User: What surface does this nanobody cover on its target, phosphoribosyl-AMP cyclohydrolase?

Target: MAFDPASLTFDANGLIPAVAQDHATGEVLMMAWMNAEAVARTVETGCVTYWSRSRQAFWVKGETSGHVQRLIELRIDCDRDCLLLLIEQEGPACHTNRRSCFYTALREGEERIILDPMV

Starting nanobody: EVQLVESGGGLVQAGGSLRLSCAASGFTSSRRVEYWYRQAPGKEREWVAAILLNGSIKYADSVKGRFTISRDNSKNTVYLQMNSLKPEDTAVYYCNVGEWPSPLRAEYYWGQGTQVTVSS

Here is the predicted structure of the unmutated complex.
């Protein structure tokens, strides 16, 4: 085993941000947080696991909705304090039923909704 | 070449059982994840059950206690035992397998699906 989650730079709360990106299209789908154990679970299972600060609990994205995020590759940024998760995921990644949680754009000084909920 | 072939679908009355099979060939690595997905008409494909890389088993909440995923390595086949079937389980069921032929990146493959229809 070459990779050790303890080698990452976690913030003062023991968390690291993780950005999920559609591996096929390049679309950024969401961002959430992981503690060291969530990172370990993600690598060990191939199924993305986040840490919920509000619930103080692990969270497998898509367990309830059926749209789990399957890990293709985990990448570490240059400062080792952010993760990029290349994933495969059917359907919406966002609880709003949208493909991406980044569905509000600031354009011409105004907020605009640029993604509709999926059917 | 990788091939996944599902079988065992059909028409069944509510409360009944079916066993789906996914026969696999052409994989070069034993490091695999196995999934069952399903797709009802007009909906996105959704996860049902999985055997993860570390061997742990997980189920979607809607099927817990009714469905069982298993694997027979000698036959290179993954199964989904579906009990207490409901009309809401009506869907095309897909086998999906992810493989790490190198330690760096997974590839995922889909079968063509098998129809399950649960009559009320």
């Amino acid at each position: 085993m070459a990779f050790d989650p303890a080698s990452l730079t976690f913030d003062a709360n023991g968390l690291i941000p993780a950005v999920a990106q559609d591996h096929a299209t390049g679309e950024v789908l969401m961002m959430a947080w992981m503690n060291a154990e969530a990172v370990a679970r993600t690598v060990e299972t191939g199924c993305v696991t986040y840490w919920s600060r509000s619930r103080q609990a692990f969270w497998v994205k898509g367990e309830t909705s059926g749209h789990v995020q399957r890990l293709i590759e985990l990448r570490i940024d240059c400062d080792r304090d952010c993760l990029l998760l290349l994933i495969e995921q059917e359907g919406p990644a966002c609880h709003t039923n949208r493909r991406s949680c980044f569905y509000t754009a600031l354009r011409e000084g105004e907020e605009r909704i640029i993604l509709d909920p999926m059917v | 070449e990788v091939q996944l072939v599902e079988s065992g679908g059909g028409l069944v009355q509510a409360g009944g059982s079916l066993r789906l099979s996914c026969a696999a060939s052409g994989f070069t690595s034993s490091r695999r994840v196995e999934y069952w997905y399903r797709q009802a008409p007009g909906k996105e494909r959704e996860w049902v059950a999985a055997i993860l890389l570390n061997g742990s088993i997980k189920y979607a909440d809607s099927v817990k206690g009714r469905f069982t995923i298993s694997r027979d390595n000698s036959k290179n086949t993954v199964y989904l035992q579906m009990n207490s079937l409901k009309p809401e389980d009506t869907a095309v069921y897909y086998c999906n397998v992810g493989e790490w032929p190198s330690p760096l990146r997974a590839e995922y493959y889909w079968g063509q699906g098998t129809q399950v229809t649960v009559s009320s």

Expert: It covers the target's V68 to E73 stretch, flanking loops around G66 and E90, and a helix end and loop at E44 to C47. The binder's CDR3 lies along target I72, CDR2 meets the helix end, and framework residues reach the flanking loops. Binder Y35, Y37, N96 and Y108 surround target R70. Numbering is sequential along each chain, not an antibody scheme. All structures and binding effects here are computed predictions, not measurements.

User: How does L104I in CDR3 fare?

Expert: It scores below the starting design, which remains the incumbent. Leucine only grazes target I72 and E73, yet isoleucine leaves no reliable pose. Such light contacts don't explain the drop.

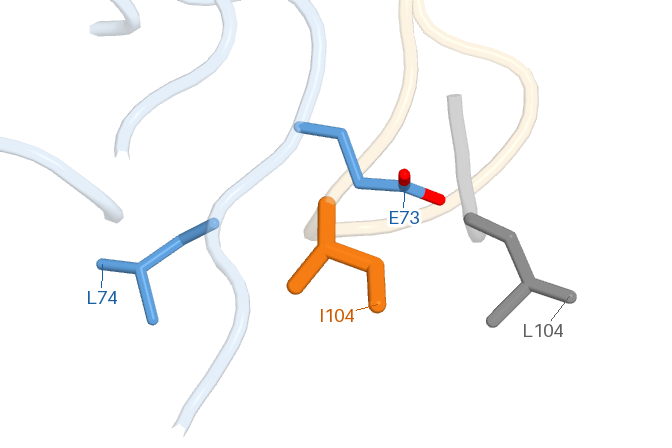
L104I is overlaid on the earlier pose near target E73 and L74, with the old side chain gray, the new orange and target residues blue. In every panel, a dashed line is a polar contact in that particular model; the discussion ignores those that don't recur across predictions.

User: What about K58F/W100I/Y108E?

Expert: That design falls far below the incumbent and cannot be placed confidently. Originally, binder K58 forms a salt bridge with target E63, W100 rests on target G46, and Y108 lies against target R70 and I72. Losing two aromatic contacts may hurt, but the swaps aren't separated.

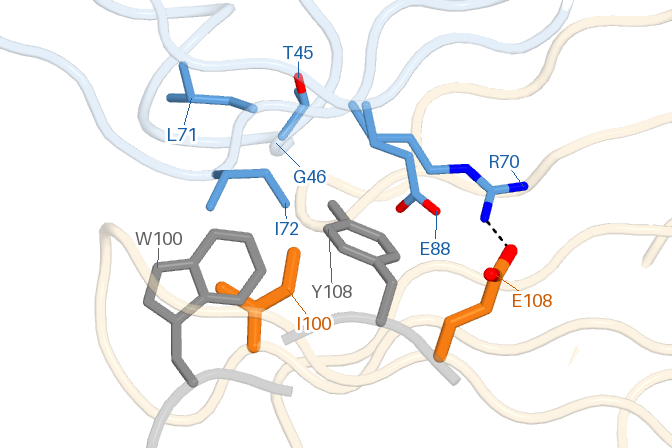
Y108E and W100I are shown with target G46, R70 and I72.

User: And Y35W/E107T?

Expert: It scores above the incumbent and replaces it. In CDR1, tryptophan keeps tyrosine's contact with target R70 and also reaches V68, plausibly because its larger ring covers more nonpolar surface. Binder position 107 has no stable contact either way, though it may still contribute.

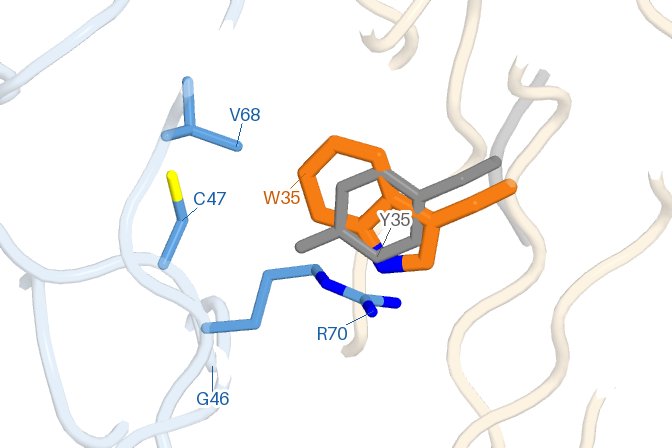
Y35W is shown with target C47, V68 and R70.

User: What does N54S do in CDR2?

Expert: It lands far below the incumbent. Asparagine's backbone hydrogen-bonds to that of target E44, and with serine the pose becomes uncertain. Serine has the same backbone groups, so that contact alone is no explanation.

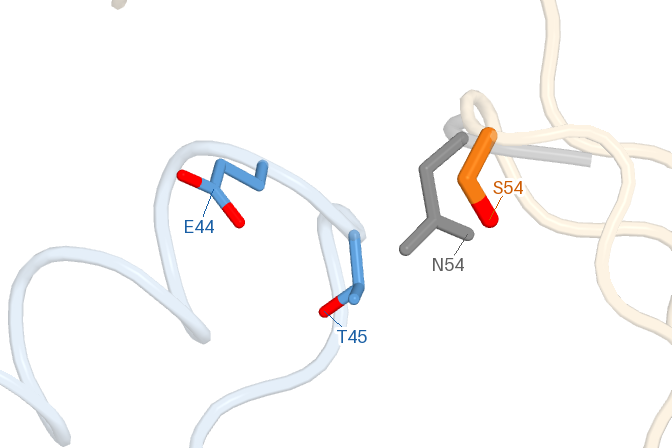
N54S is overlaid on the earlier pose beside target E44 and T45.

User: How about Y108F in CDR3?

Expert: This scores far below, with no dependable pose. Tyrosine touches target R70, I72 and E88 and hydrogen-bonds to the L71 backbone. Phenylalanine lacks only the hydroxyl, suggesting that this bond anchors the ring.

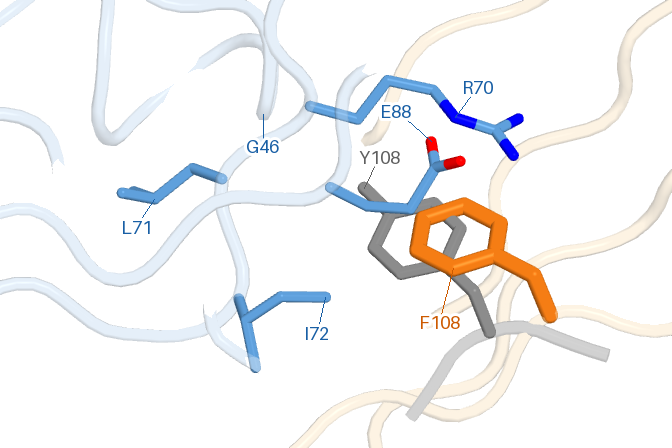
Y108F is shown with target R70, L71, I72 and E88.

User: And L53E in CDR2?

Expert: The design comes in far below the incumbent. Leucine rests against target T45, their backbones hydrogen-bonded, whereas glutamate yields no trustworthy placement. A charge may be poorly tolerated where a nonpolar side chain fits.

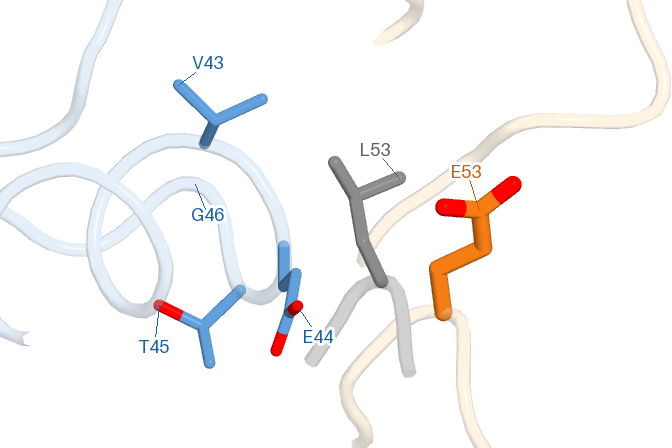
L53E is overlaid on the earlier pose near target E44 and T45.

User: What happens with K58M?

Expert: It scores far above the incumbent and is carried forward. This CDR2 position trades its salt bridge with target E63 for contact with target C47, which binder W35 now reaches too. Flexible methionine probably completes a hydrophobic cluster worth more than a charge pair competing with water.

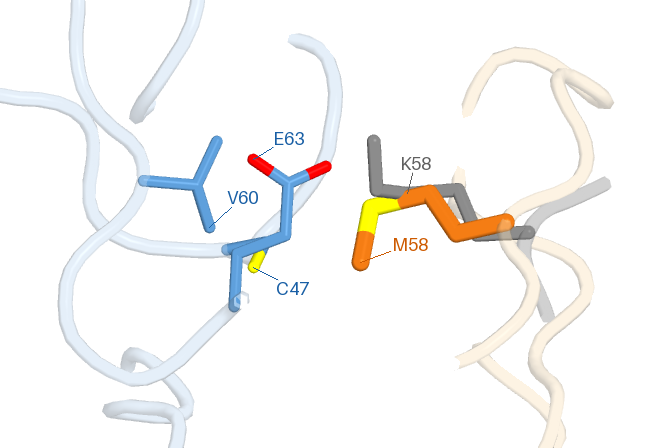
K58M is shown with target C47, V60 and E63.

User: What about W35F/N96W?

Expert: The pair scores far below, without a reliable pose. Binder W35 spans target C47, V68 and R70, while N96 in CDR3 hydrogen-bonds to that arginine. Shrinking the ring, replacing a small polar partner with bulk, or both could be responsible.

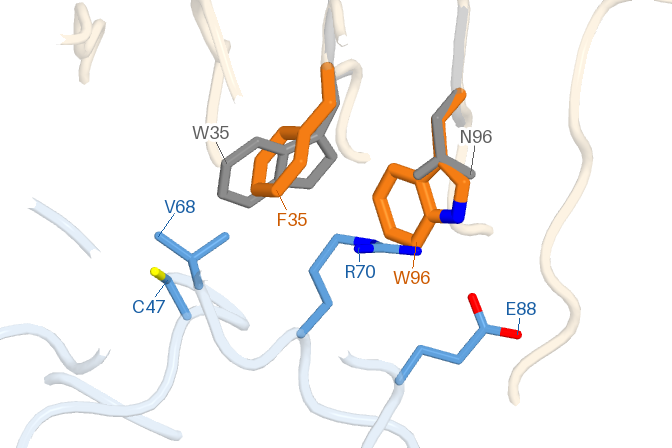
W35F/N96W is overlaid on the earlier pose near target C47, V68 and R70.

User: And W35S/Y108I?

Expert: It ends up far below the incumbent. Serine keeps none of tryptophan's stable contacts, and isoleucine still touches target R70, I72 and E88 but cannot hydrogen-bond to L71 through its side chain. Framework Y37 also loses its packing against target R70 and E90, suggesting a wider disturbance.

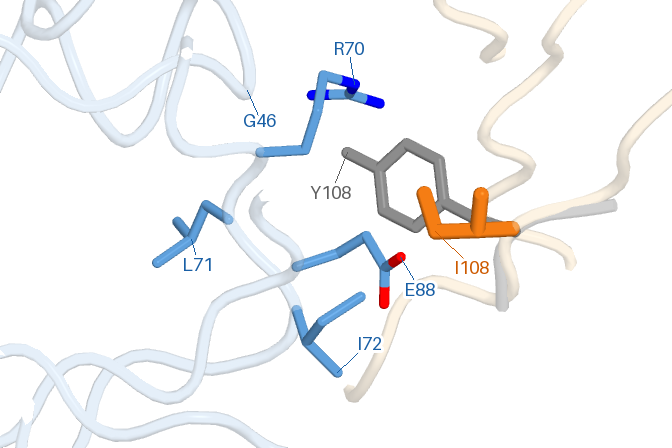
Y108I is shown with target R70, L71, I72 and E88.

User: How does N54D/P101K/L104H do?

Expert: This design scores above the incumbent and takes over. Binder D54 retains the backbone bond to target E44, K101 makes no stable contact, and H104 brushes target I72 and E73. Framework W47 gains a hydrogen bond to the backbone of target E63. The fit may shift subtly, but no single swap can be credited.

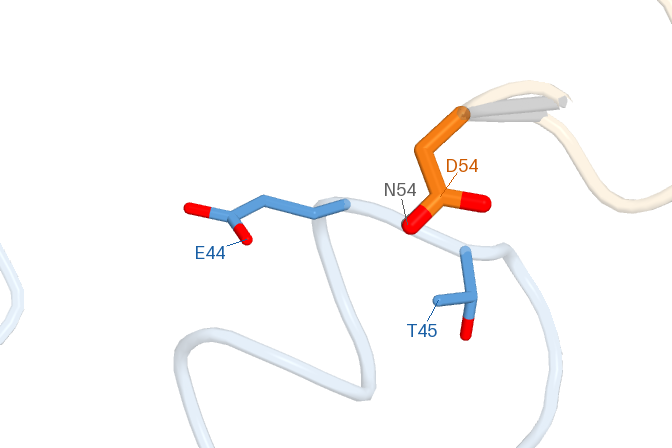
N54D is shown beside target E44 and T45.

User: What of V33T/R105Y/A106V?

Expert: Together they score far below. Position 33 in CDR1 skims target T45 either way. In CDR3, tyrosine gives up arginine's packing against target I72 and salt bridge to E73, while valine touches I72 but lacks alanine's backbone bond to it. New contacts with target V60, E63 and T64 apparently don't compensate, and binder W47 and D54 also lose hydrogen bonds.

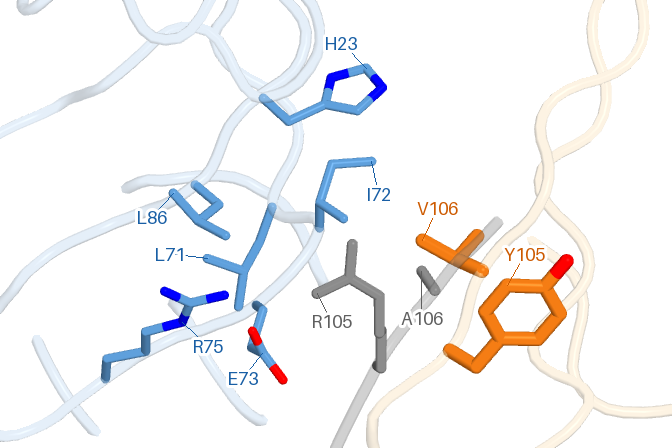
R105Y and A106V are shown with target I72, E73 and R75.

User: And L52Q/R105T?

Expert: It drops far below the incumbent, and its pose is uncertain. Binder L52 in CDR2 normally sits against target T45 and C47. Glutamine makes that spot polar, while threonine removes the charge that pairs with target E73; either could matter.

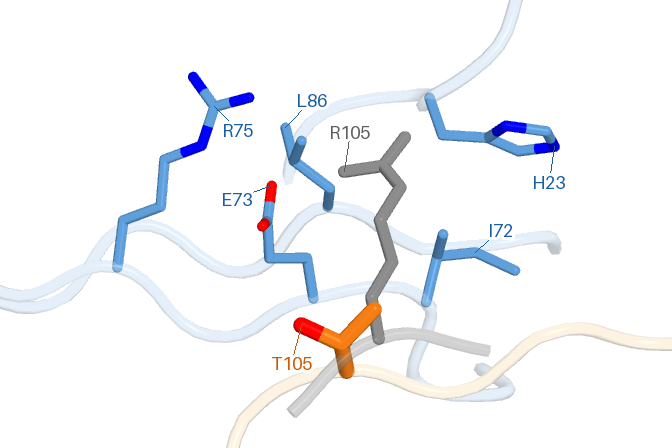
R105T is shown with target I72, E73 and R75.

User: What does L52I do?

Expert: It scores far below. Isoleucine keeps target T45 but loses C47, and some framework contacts with target E63, G66 and H67 disappear. The two side chains are isomers, so shape seems to matter beyond hydrophobicity.

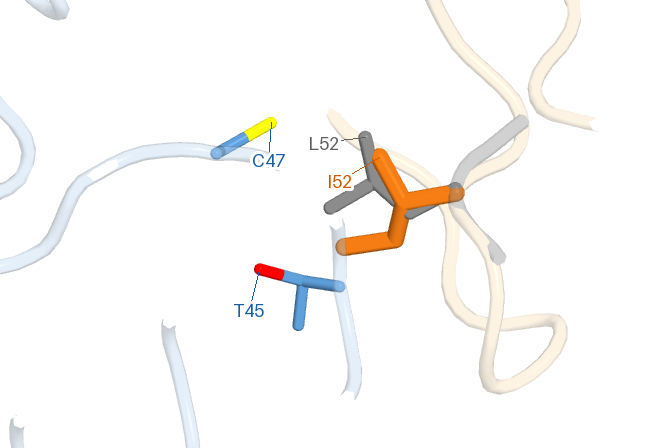
L52I is shown with target T45 and C47.

User: How about L52S/L53W/M58F?

Expert: That design sits far below the incumbent, with no convincing placement. These CDR2 residues together cover target E44, T45 and C47. A small polar group and two bulky rings probably spoil that fit, though their separate effects are unknown.

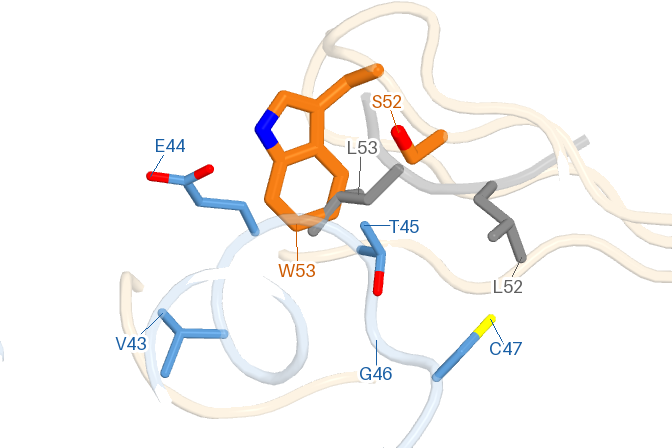
L53W and L52S are shown with target E44, T45 and C47.

User: And Y108L?

Expert: Leucine scores far below tyrosine. It still meets target R70, I72 and E88, but loses both packing and the hydrogen bond at L71. Binder W35 also loses target C47, although framework R45 gains a salt bridge to target E90. As with phenylalanine, the missing hydroxyl is a likely cause.

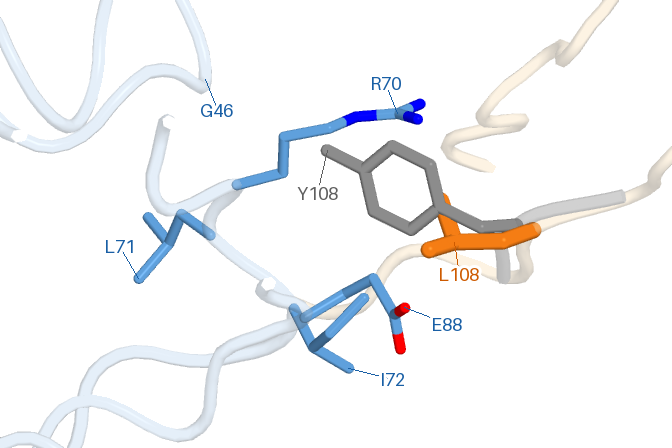
Y108L is shown with target R70, L71, I72 and E88.

User: What happens with L53P?

Expert: It falls far below the incumbent and has no reliable pose. Leucine lies against target E44 and T45 and shares a backbone bond with T45. Proline lacks an amide hydrogen and restricts the backbone, which may disrupt this arrangement.

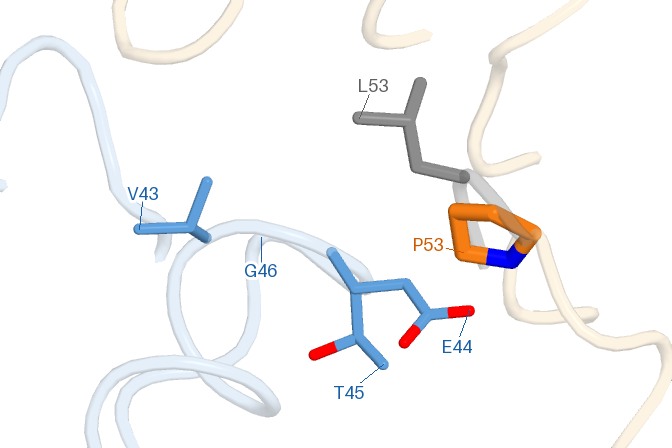
L53P is shown with target E44, T45 and G46.

User: What about L52D/N96D?

Expert: This pair scores far below, with its placement unresolved. Aspartate at binder position 96 could in principle pair with target R70, asparagine's partner, but at 52 it puts a charge where leucine covers target T45 and C47. Neither effect is isolated.

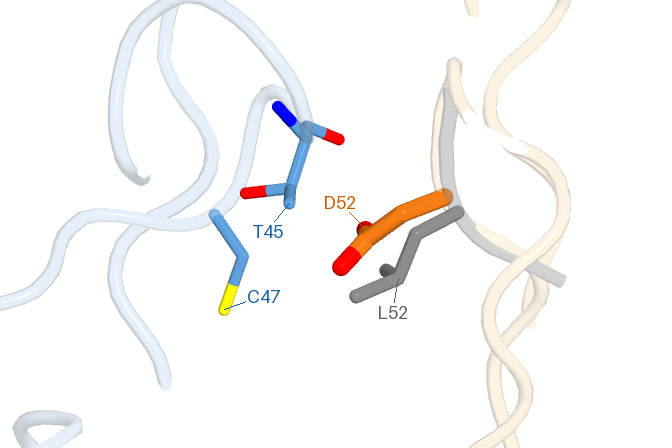
L52D is overlaid on the earlier pose near target T45 and C47.

User: And D54S/H104A?

Expert: It comes out far below the incumbent. The backbone bond to target E44 and the light touch on I72 and E73 both persist, so direct contacts don't explain it. Elsewhere, binder Y37, L52 and Y108 lose packing against target E90, C47 and E88, respectively.

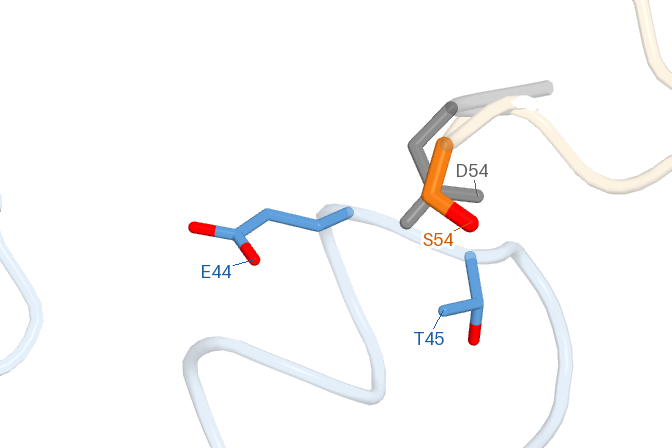
D54S is shown beside target E44 and T45.

User: Which design is best overall?

Expert: The incumbent carrying Y35W/N54D/K58M/P101K/L104H/E107T, which scores far above the start and has a confidently predicted interface.

Its sequence: EVQLVESGGGLVQAGGSLRLSCAASGFTSSRRVEWWYRQAPGKEREWVAAILLDGSIMYADSVKGRFTISRDNSKNTVYLQMNSLKPEDTAVYYCNVGEWKSPHRATYYWGQGTQVTVSS

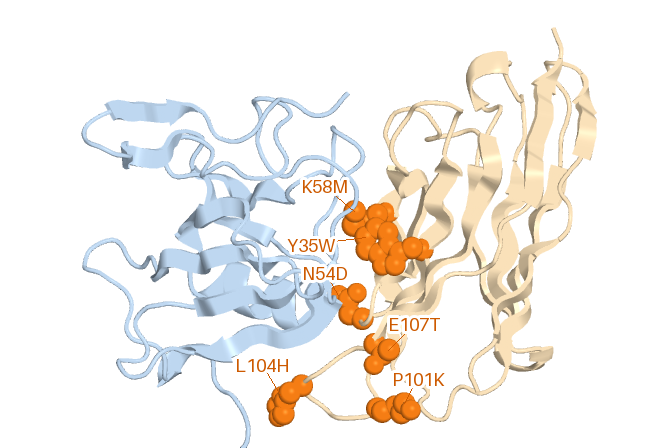
The final complex shows the target in pale blue and the binder in pale orange, with changed side chains as orange spheres.

User: What does this target want from a binder?

Expert: The predictions favor well-fitted nonpolar side chains over target T45, C47 and V68: binder L52, L53, M58 and probably W35. Around target R70, they favor keeping binder Y37 and N96 as hydrogen-bond partners, and tyrosine at 108 to reach the target's L71 backbone. Binder R105 supplies a positive charge for target E73, backbone bonds from binder 53, 54 and 106 hold the loops, and framework W47 covers the target's G66 loop.

They disfavor losing the hydroxyl at binder 108, isoleucine at 52, glutamate or proline at 53, and serine at 54. Designs with a polar residue at 52, or without W35 or R105, also score far below their incumbents, though those swaps always come with others. On this surface, even a conservative swap can sharply weaken predicted binding.